# A nanobody against a Microviridae nonstructural protein

A glutamate stood out at this site, set in a short helix just before the target's C-terminal tail and offering both a charged side chain and a backbone carbonyl. The tail and one face of another helix made up most of the remaining surface. The target was a nonstructural protein from Microviridae sp., possibly a single domain of it, and the binder a 126-residue nanobody.

Target sequence: MKTELYTIYDSVAQVHNKPFHQTNRNVAIRTTADLTNDPTTEVSKNPEHYSLFYLGTYDDTNASLELAEPMEHVLNCTELVQQ

Starting nanobody: QVQLVESGGGSVQAGGSLRLSCAASGNIDSLNLMGWFRQAPGKEREGVAALNLRSGYTYYADSVKGRFTVSLDNAKNTVYLQMNSLKPEDTALYYCAAMKSDDWYLWMDPEEYDYWGQGTQVTVSA

The two are predicted to dock like this:
């Protein structure tokens, strides 16, 4: 089974958070939207510092990792803020 | 089915304002989200703003935050896009679109929208 790999980039710290697996892009965006609107998270407190990136795919049948080159910027977390 | 009719496009100088309208008719109770997209020549269609018809929450692309406002007139089933401080880079064909699903977090993805208007041209001169 192939899964997709994503990170959330922190532009102030200049690091990507630990990669996470998602079934597809829509689920990755939903997860990010939940973080952006959850008042307990750092993302919700400073959404202008955070963005979602797609890294590639991972196939668990043979441990194949296929990276996007370059990694793909998906969205800025400010675009998911409920106003 | 649902029909969307845009109006309000036109030409304006940089710094000016325009208000776009999108009147919805038909089976509008099936809709959860209405949004605005734009497409400049040679570019892909991009999300501009959206309004969740159930919650009233609004969403904006970073490029238009603080300048554009989306709003709803429930009595007329009409969504508006107020565009202030217009720039030449805002020049595009603007589309109204509507989504049946409640997947508001996908508001920027044109493939998630079920109904589309024919578009209205906005031209901003320097």
């Amino acid at each position: 089974m192939k899964t997709e790999l994503y990170t959330i980039y922190d532009s102030v710290a200049q690091v990507h958070n630990k990669p996470f697996h998602q079934t597809n892009r829509n689920v990755a965006i939903r997860t990010t939207a939940d973080l952006t609107n959850d008042p307990t998270t750092e993302v919700s407190k400073n959404p202008e510092h955070y963005s979602l990136f797609y890294l590639g795919t991972y196939d668990d049948t043979n441990a194949s990792l296929e990276l996007a080159e370059p990694m793909e910027h998906v969205l800025n977390c400010t675009e998911l803020v409920q106003q | 089915q649902v029909q969307l009719v845009e109006s309000g496009g036109g030409s304006v100088q940089a710094g000016g304002s325009l208000r776009l309208s999108c009147a919805a008719s038909g089976n509008i109770d099936s809709l959860n989200l209405m949004g605005w997209f734009r497409q400049a020549p040679g570019k892909e269609r991009e999300g501009v703003a959206a309004l969740n018809l159930r919650s009233g929450y609004t969403y904006y692309a970073d490029s238009v935050k603080g300048r554009f406002t989306v709003s709803l007139d429930n009595a007329k089933n009409t969504v508006y896009l107020q565009m202030n401080s217009l720039k030449p880079e805002d020049t595009a064909l603007y589309y109204c679109a509507a989504m049946k699903s409640d997947d508001w977090y996908l508001w920027m993805d044109p493939e998630e929208y079920d109904y589309w208007g024919q578009g209205t041209q906005v031209t901003v001169s320097a």

All structures and effects on binding were computed predictions, not measurements. Numbering is sequential along each chain and follows no antibody scheme.

At the start, the binder's CDR3 lay against the target helix carrying N26, I29, R30 and A33, and also reached that glutamate, E79. CDR2 ran along the target's tail, V81 to Q83. Each round made substitutions in the running best, initially the starting nanobody.

## CDR3 and the target helices

Round 1 tried W107K, which was predicted to impair engagement severely. The tryptophan had donated a hydrogen bond to the backbone of target E79. Lysine can donate one too, but from a flexible, charged tip, and the variant could not be placed reliably on the target.

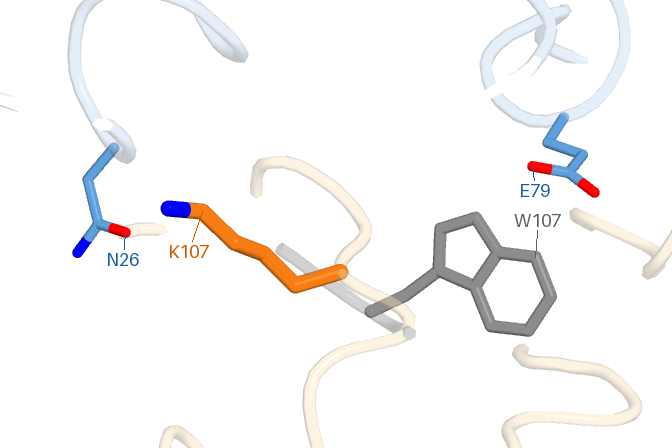
W107K overlaid on the earlier pose near target N26 and E79, with the old side chain gray, the new one orange and target residues blue. Here and below, any dashes link polar atoms that lie close in one sampled model; the description keeps to bonds found in a majority of the models.

In round 2, the binder bearing L106F fell far below the running best in predicted binding. The leucine had rested against target N26 and I29, whereas the variant's position was uncertain. Phenylalanine is also hydrophobic, so its larger, flatter shape was the likely problem.

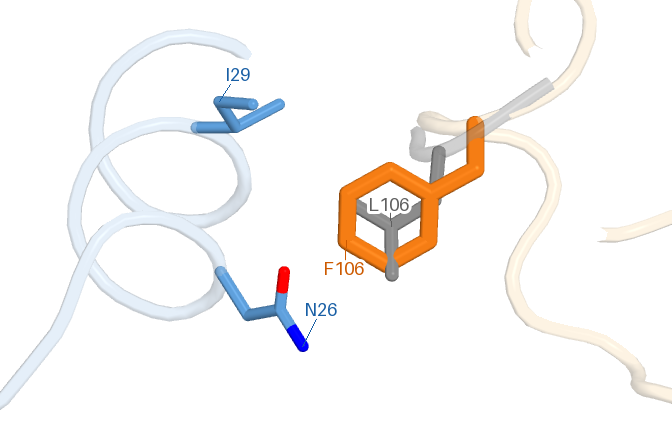
L106F beside target N26 and I29.

Introducing W104Y/Y105W/L106W in round 3 lowered modelled binding sharply. Binder W104 had touched target A33 and Q82, while binder Y105 lay against target I29 and R30, next to the leucine. No dependable pose emerged, and the loss could not be assigned to any one substitution.

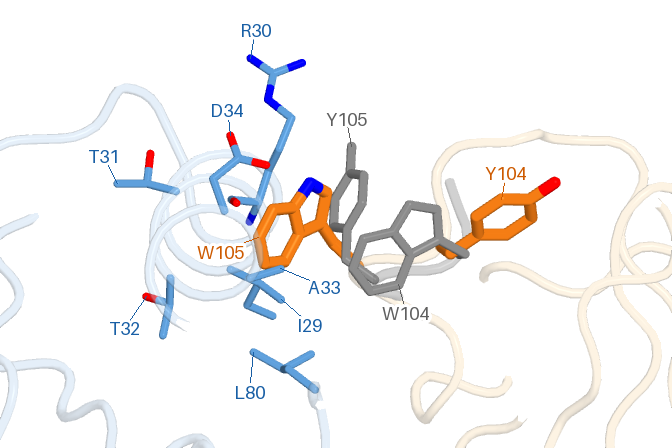
W104Y and Y105W on the earlier pose, with target I29 to D34 and L80.

The Y105L variant of round 4 was predicted to lose much of its affinity. It had no well-defined placement, suggesting that leucine could not replace the tyrosine's broad ring against target I29 and R30.

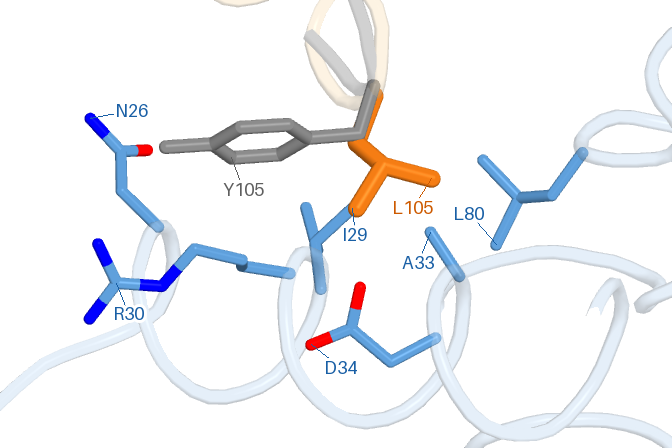
Y105L on the earlier pose, near target I29, R30 and A33.

With W104G in place in round 5, computed binding was far weaker than for the running best. Glycine removed the ring that had spanned target A33 and Q82, from helix to tail, and may also have loosened the loop. The resulting complex was too uncertain to separate these effects.

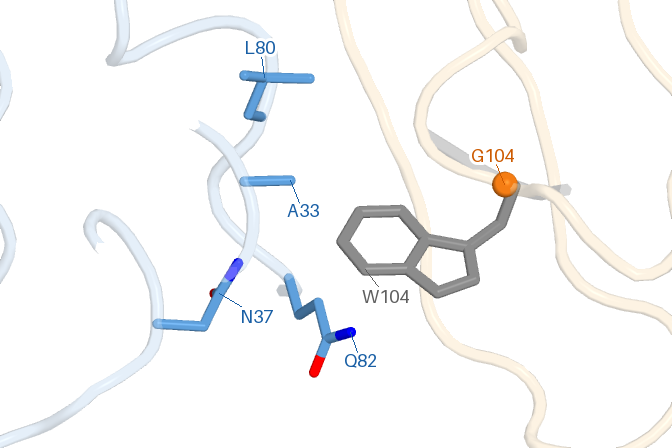
W104G on the earlier pose, with target A33, N37, L80 and Q82.

When the binder took on L106N in round 6, its predicted engagement was badly impaired, with no trustworthy pose. Asparagine is close to leucine in size but polar, so the patch at target N26 and I29 appeared to need a nonpolar partner as well as a good fit.

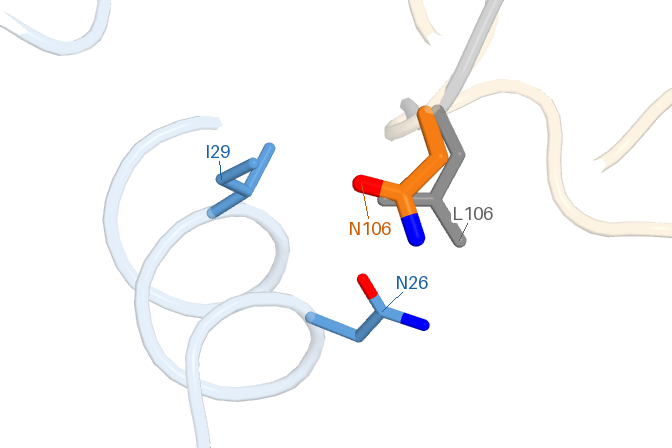
L106N on the earlier pose, beside target N26 and I29.

The binder bearing W107L, in round 7, greatly underperformed the running best in the prediction and found no settled position. Leucine kept some hydrophobic character, but its side chain could not hydrogen-bond to the backbone of target E79.

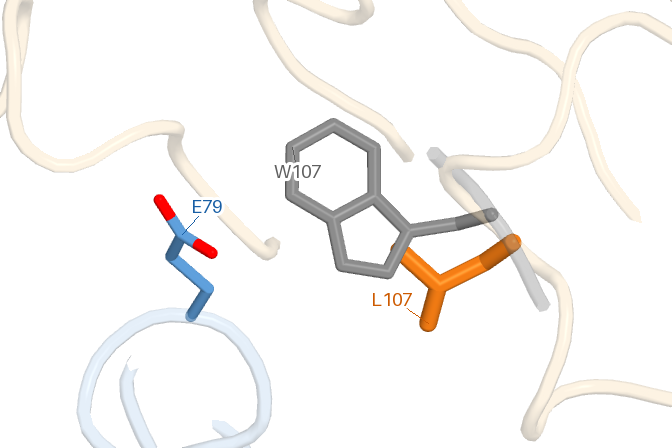
W107L on the earlier pose, beside target E79.

Introducing Y105I in round 8 cut predicted binding steeply and left the pose in doubt. As with leucine, an aliphatic side chain seemed a poor substitute for the tyrosine ring over target I29 and R30.

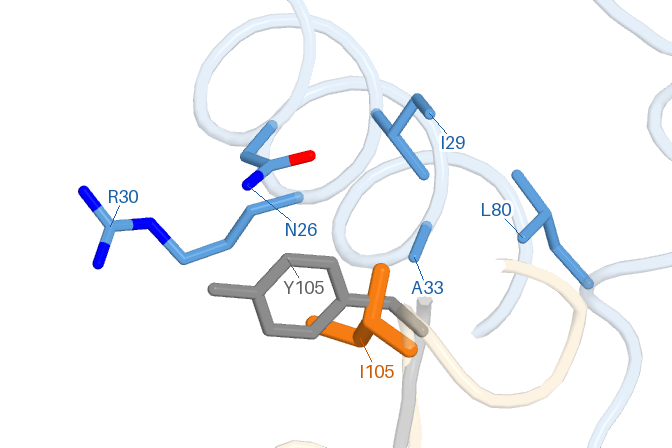
Y105I among target N26, I29, R30, A33 and L80.

In round 9, the W107R variant suffered a large loss of computed affinity. Arginine offers a planar hydrogen-bond donor and a charge opposite to that of target E79, yet no convincing arrangement replaced the tryptophan's bond to the backbone.

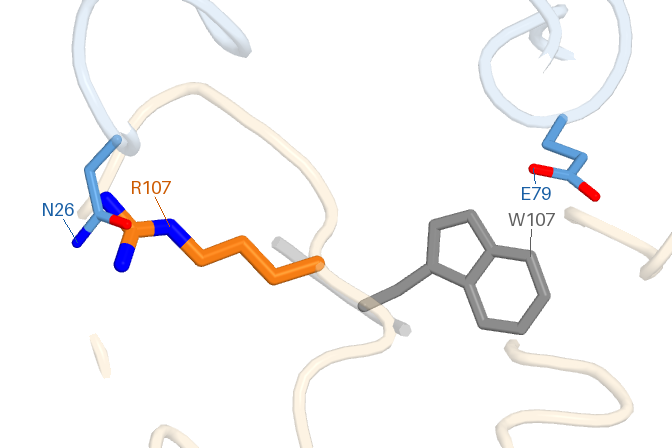
W107R on the earlier pose, with target N26 and E79.

## The target's tail and the adjoining helix

With Y57D/Y59K/Y105G in place in round 10, predicted binding was far weaker, and the complex was poorly defined. In CDR2, Y57 had lain against target Q82 and Q83, and Y59 against target V81 and Q82. Losing the binder's Y105 ring might have sufficed, given the earlier rounds, so little could be inferred about CDR2.

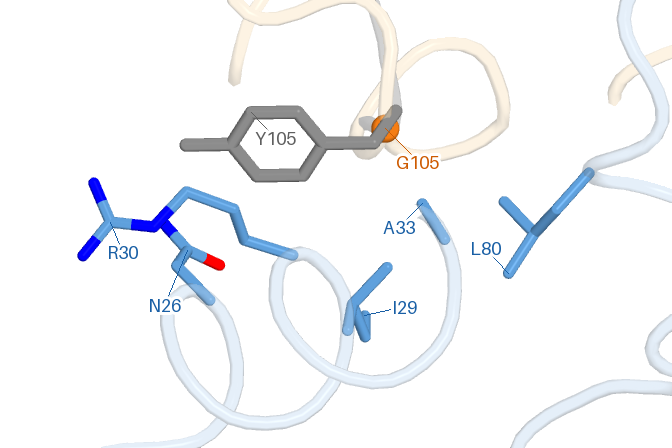
Y105G on the earlier pose, near target I29, R30 and A33.

Round 11 gave the binder W107H, and its modelled engagement was again severely impaired, without a reliable pose. Histidine has a ring NH, but on a smaller frame. Taken with lysine, leucine and arginine, this suggested that the contact with target E79 depended on the indole's size and donor geometry together.

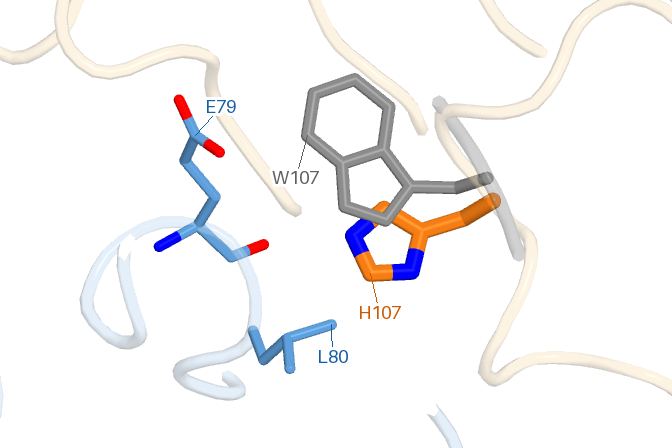
W107H on the earlier pose, with target E79 and L80.

The binder bearing Y57E in round 12 was predicted to underperform the running best, though less drastically than the preceding variants. Its placement was uncertain too. The cost may have come from losing the ring against target Q82 and Q83, or from bringing negative charge near the chain's end.

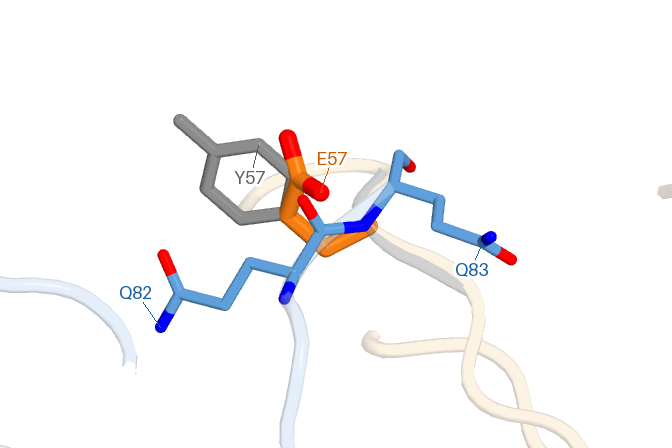
Y57E on the earlier pose, beside target Q82 and Q83.

## Around target N26

Introducing L106I in round 13 left predicted binding essentially intact, and the running best stayed unchanged. Isoleucine kept the contact with target N26 but not I29, and binder D62 and M108 no longer leaned on target E79. Set against phenylalanine and asparagine, this pointed to a preference for a medium-sized aliphatic side chain.

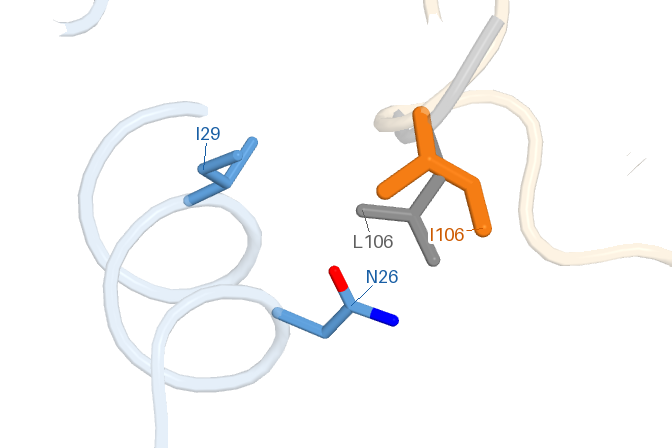
L106I beside target N26 and I29.

The E112Q variant of round 14 gained predicted affinity and became the running best. This CDR3 glutamate had hydrogen-bonded to target N26, which the glutamine only grazed, so the contacts did not explain the gain. Removing a negative charge from a loop that also faced target E79 may have helped.

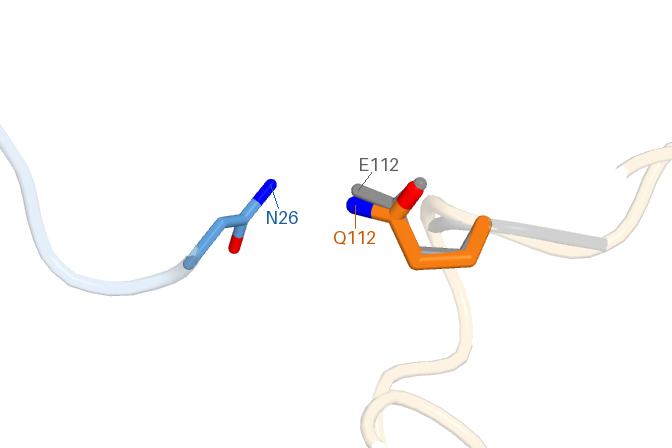
E112Q beside target N26.

## From target Q83 to E79

With T58M added in round 15, computed binding was about the same as for the running best, and the substitution was not kept. This CDR2 position held target Q83 through a hydrogen bond between backbones, which methionine preserved, probably explaining the tolerance. Binder Y59 lost its contact with target V81.

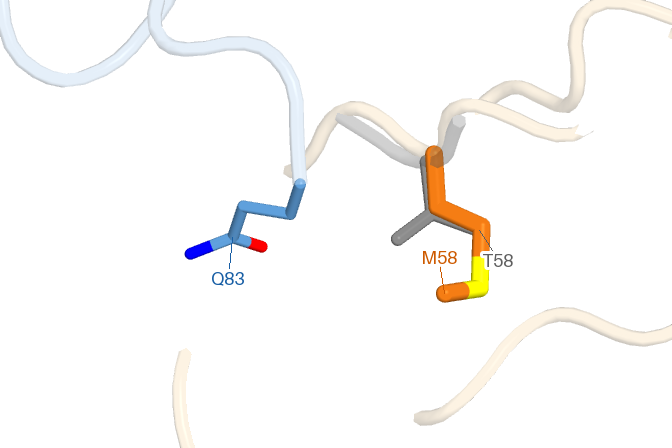
T58M beside target Q83.

When the binder took on M108K in round 16, its predicted engagement was enhanced, and the substitution joined E112Q in the running best. Methionine had rested against target E79 from CDR3. Lysine kept that packing and added a salt bridge, the likely source of the gain. The contact between binder Y59 and target V81 disappeared here as well.

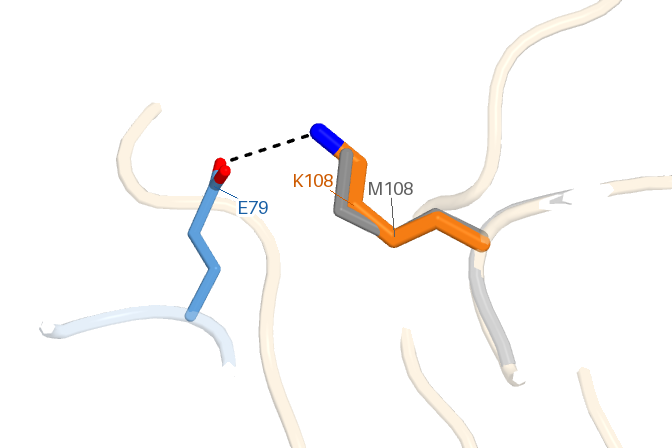
M108K beside target E79.

## CDR2 and the neighbouring CDR3 patch

In round 17, the binder bearing T58R/Y105H/L106S fell far short of the running best in modelled binding and had no credible pose. Arginine could in principle retain the backbone bond to target Q83. The CDR3 substitutions, at the positions covering target N26, I29 and R30, were likelier causes, although none was tested alone.

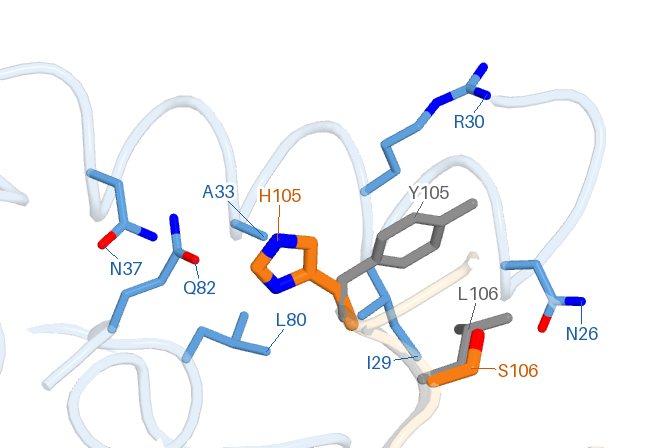
Y105H and L106S on the earlier pose, near target N26, I29, R30 and A33.

Introducing R54K in round 18 left expected binding about level, and it was not carried forward. Neither side chain made a persistent target contact from this CDR2 position, and the charge was conserved.

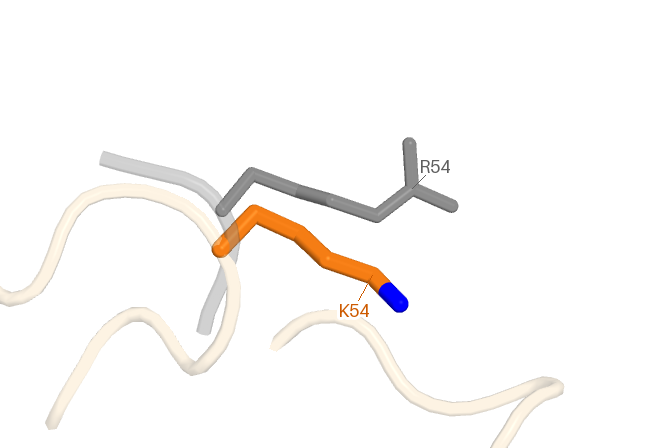
R54K, with no target residue near enough to draw.

The N52L/Y57R/Y59I variant of round 19 was predicted to gain affinity and became the running best. Binder L52 just brushed target Q82, where asparagine had made no steady contact. Binder R57 lay along target Q82 and Q83 as the tyrosine had, while binder I59 stayed against Q82 but lost a hydrogen bond that its tyrosine had by then formed to it. Binder W104 also gained a contact with target L80. A positive residue may suit the chain's end better than the glutamate of round 12 did, but no substitution could be credited separately.

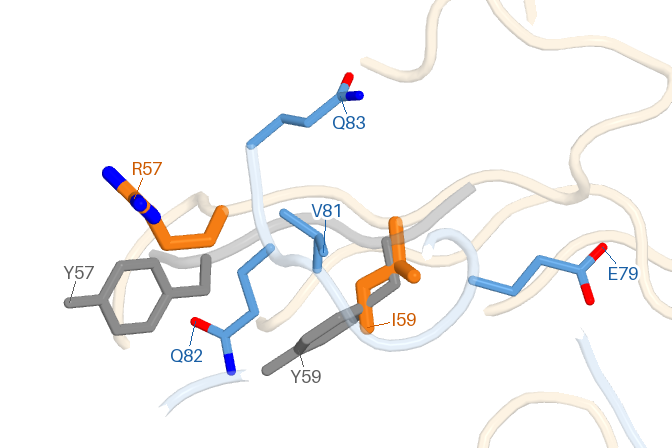
Y57R and Y59I with target E79, V81, Q82 and Q83.

## The whole interface

The best design overall carried N52L/Y57R/Y59I/M108K/E112Q. It was predicted to bind far better than the starting nanobody, with a confidently modelled interface.

Final sequence: QVQLVESGGGSVQAGGSLRLSCAASGNIDSLNLMGWFRQAPGKEREGVAALLLRSGRTIYADSVKGRFTVSLDNAKNTVYLQMNSLKPEDTALYYCAAMKSDDWYLWKDPEQYDYWGQGTQVTVSA

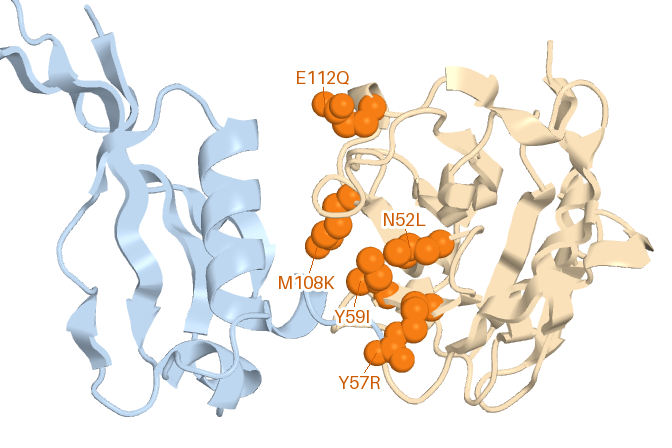
The final complex, with the target pale blue, the binder pale orange and side chains that differ from the start as orange spheres.

The predictions favored a binder built around CDR3 positions 104 to 107. That meant tryptophan at 104 spanning target A33, L80 and Q82, and tyrosine at 105 over target I29, R30 and A33. It also meant leucine or isoleucine at 106 beside target N26, and tryptophan at 107 bonding to the backbone of target E79. Nearby, they favored lysine at binder 108 to pair with that glutamate, and neutral glutamine over glutamate at binder 112.

Along the target's tail, they favored binder L52, R57 and I59 as a set, while position 58 bonded through its backbone and accepted threonine or methionine. The framework contributed too, although these residues were never varied: Y60 met target Q83, D62 met target N76, T78 and E79, and K65 bonded to the backbone of target T78.

On the binder, the predictions argued against glycine at 104, aliphatic replacements at 105, aromatic or polar residues at 106, every tested replacement of W107, and an acidic side chain at 57.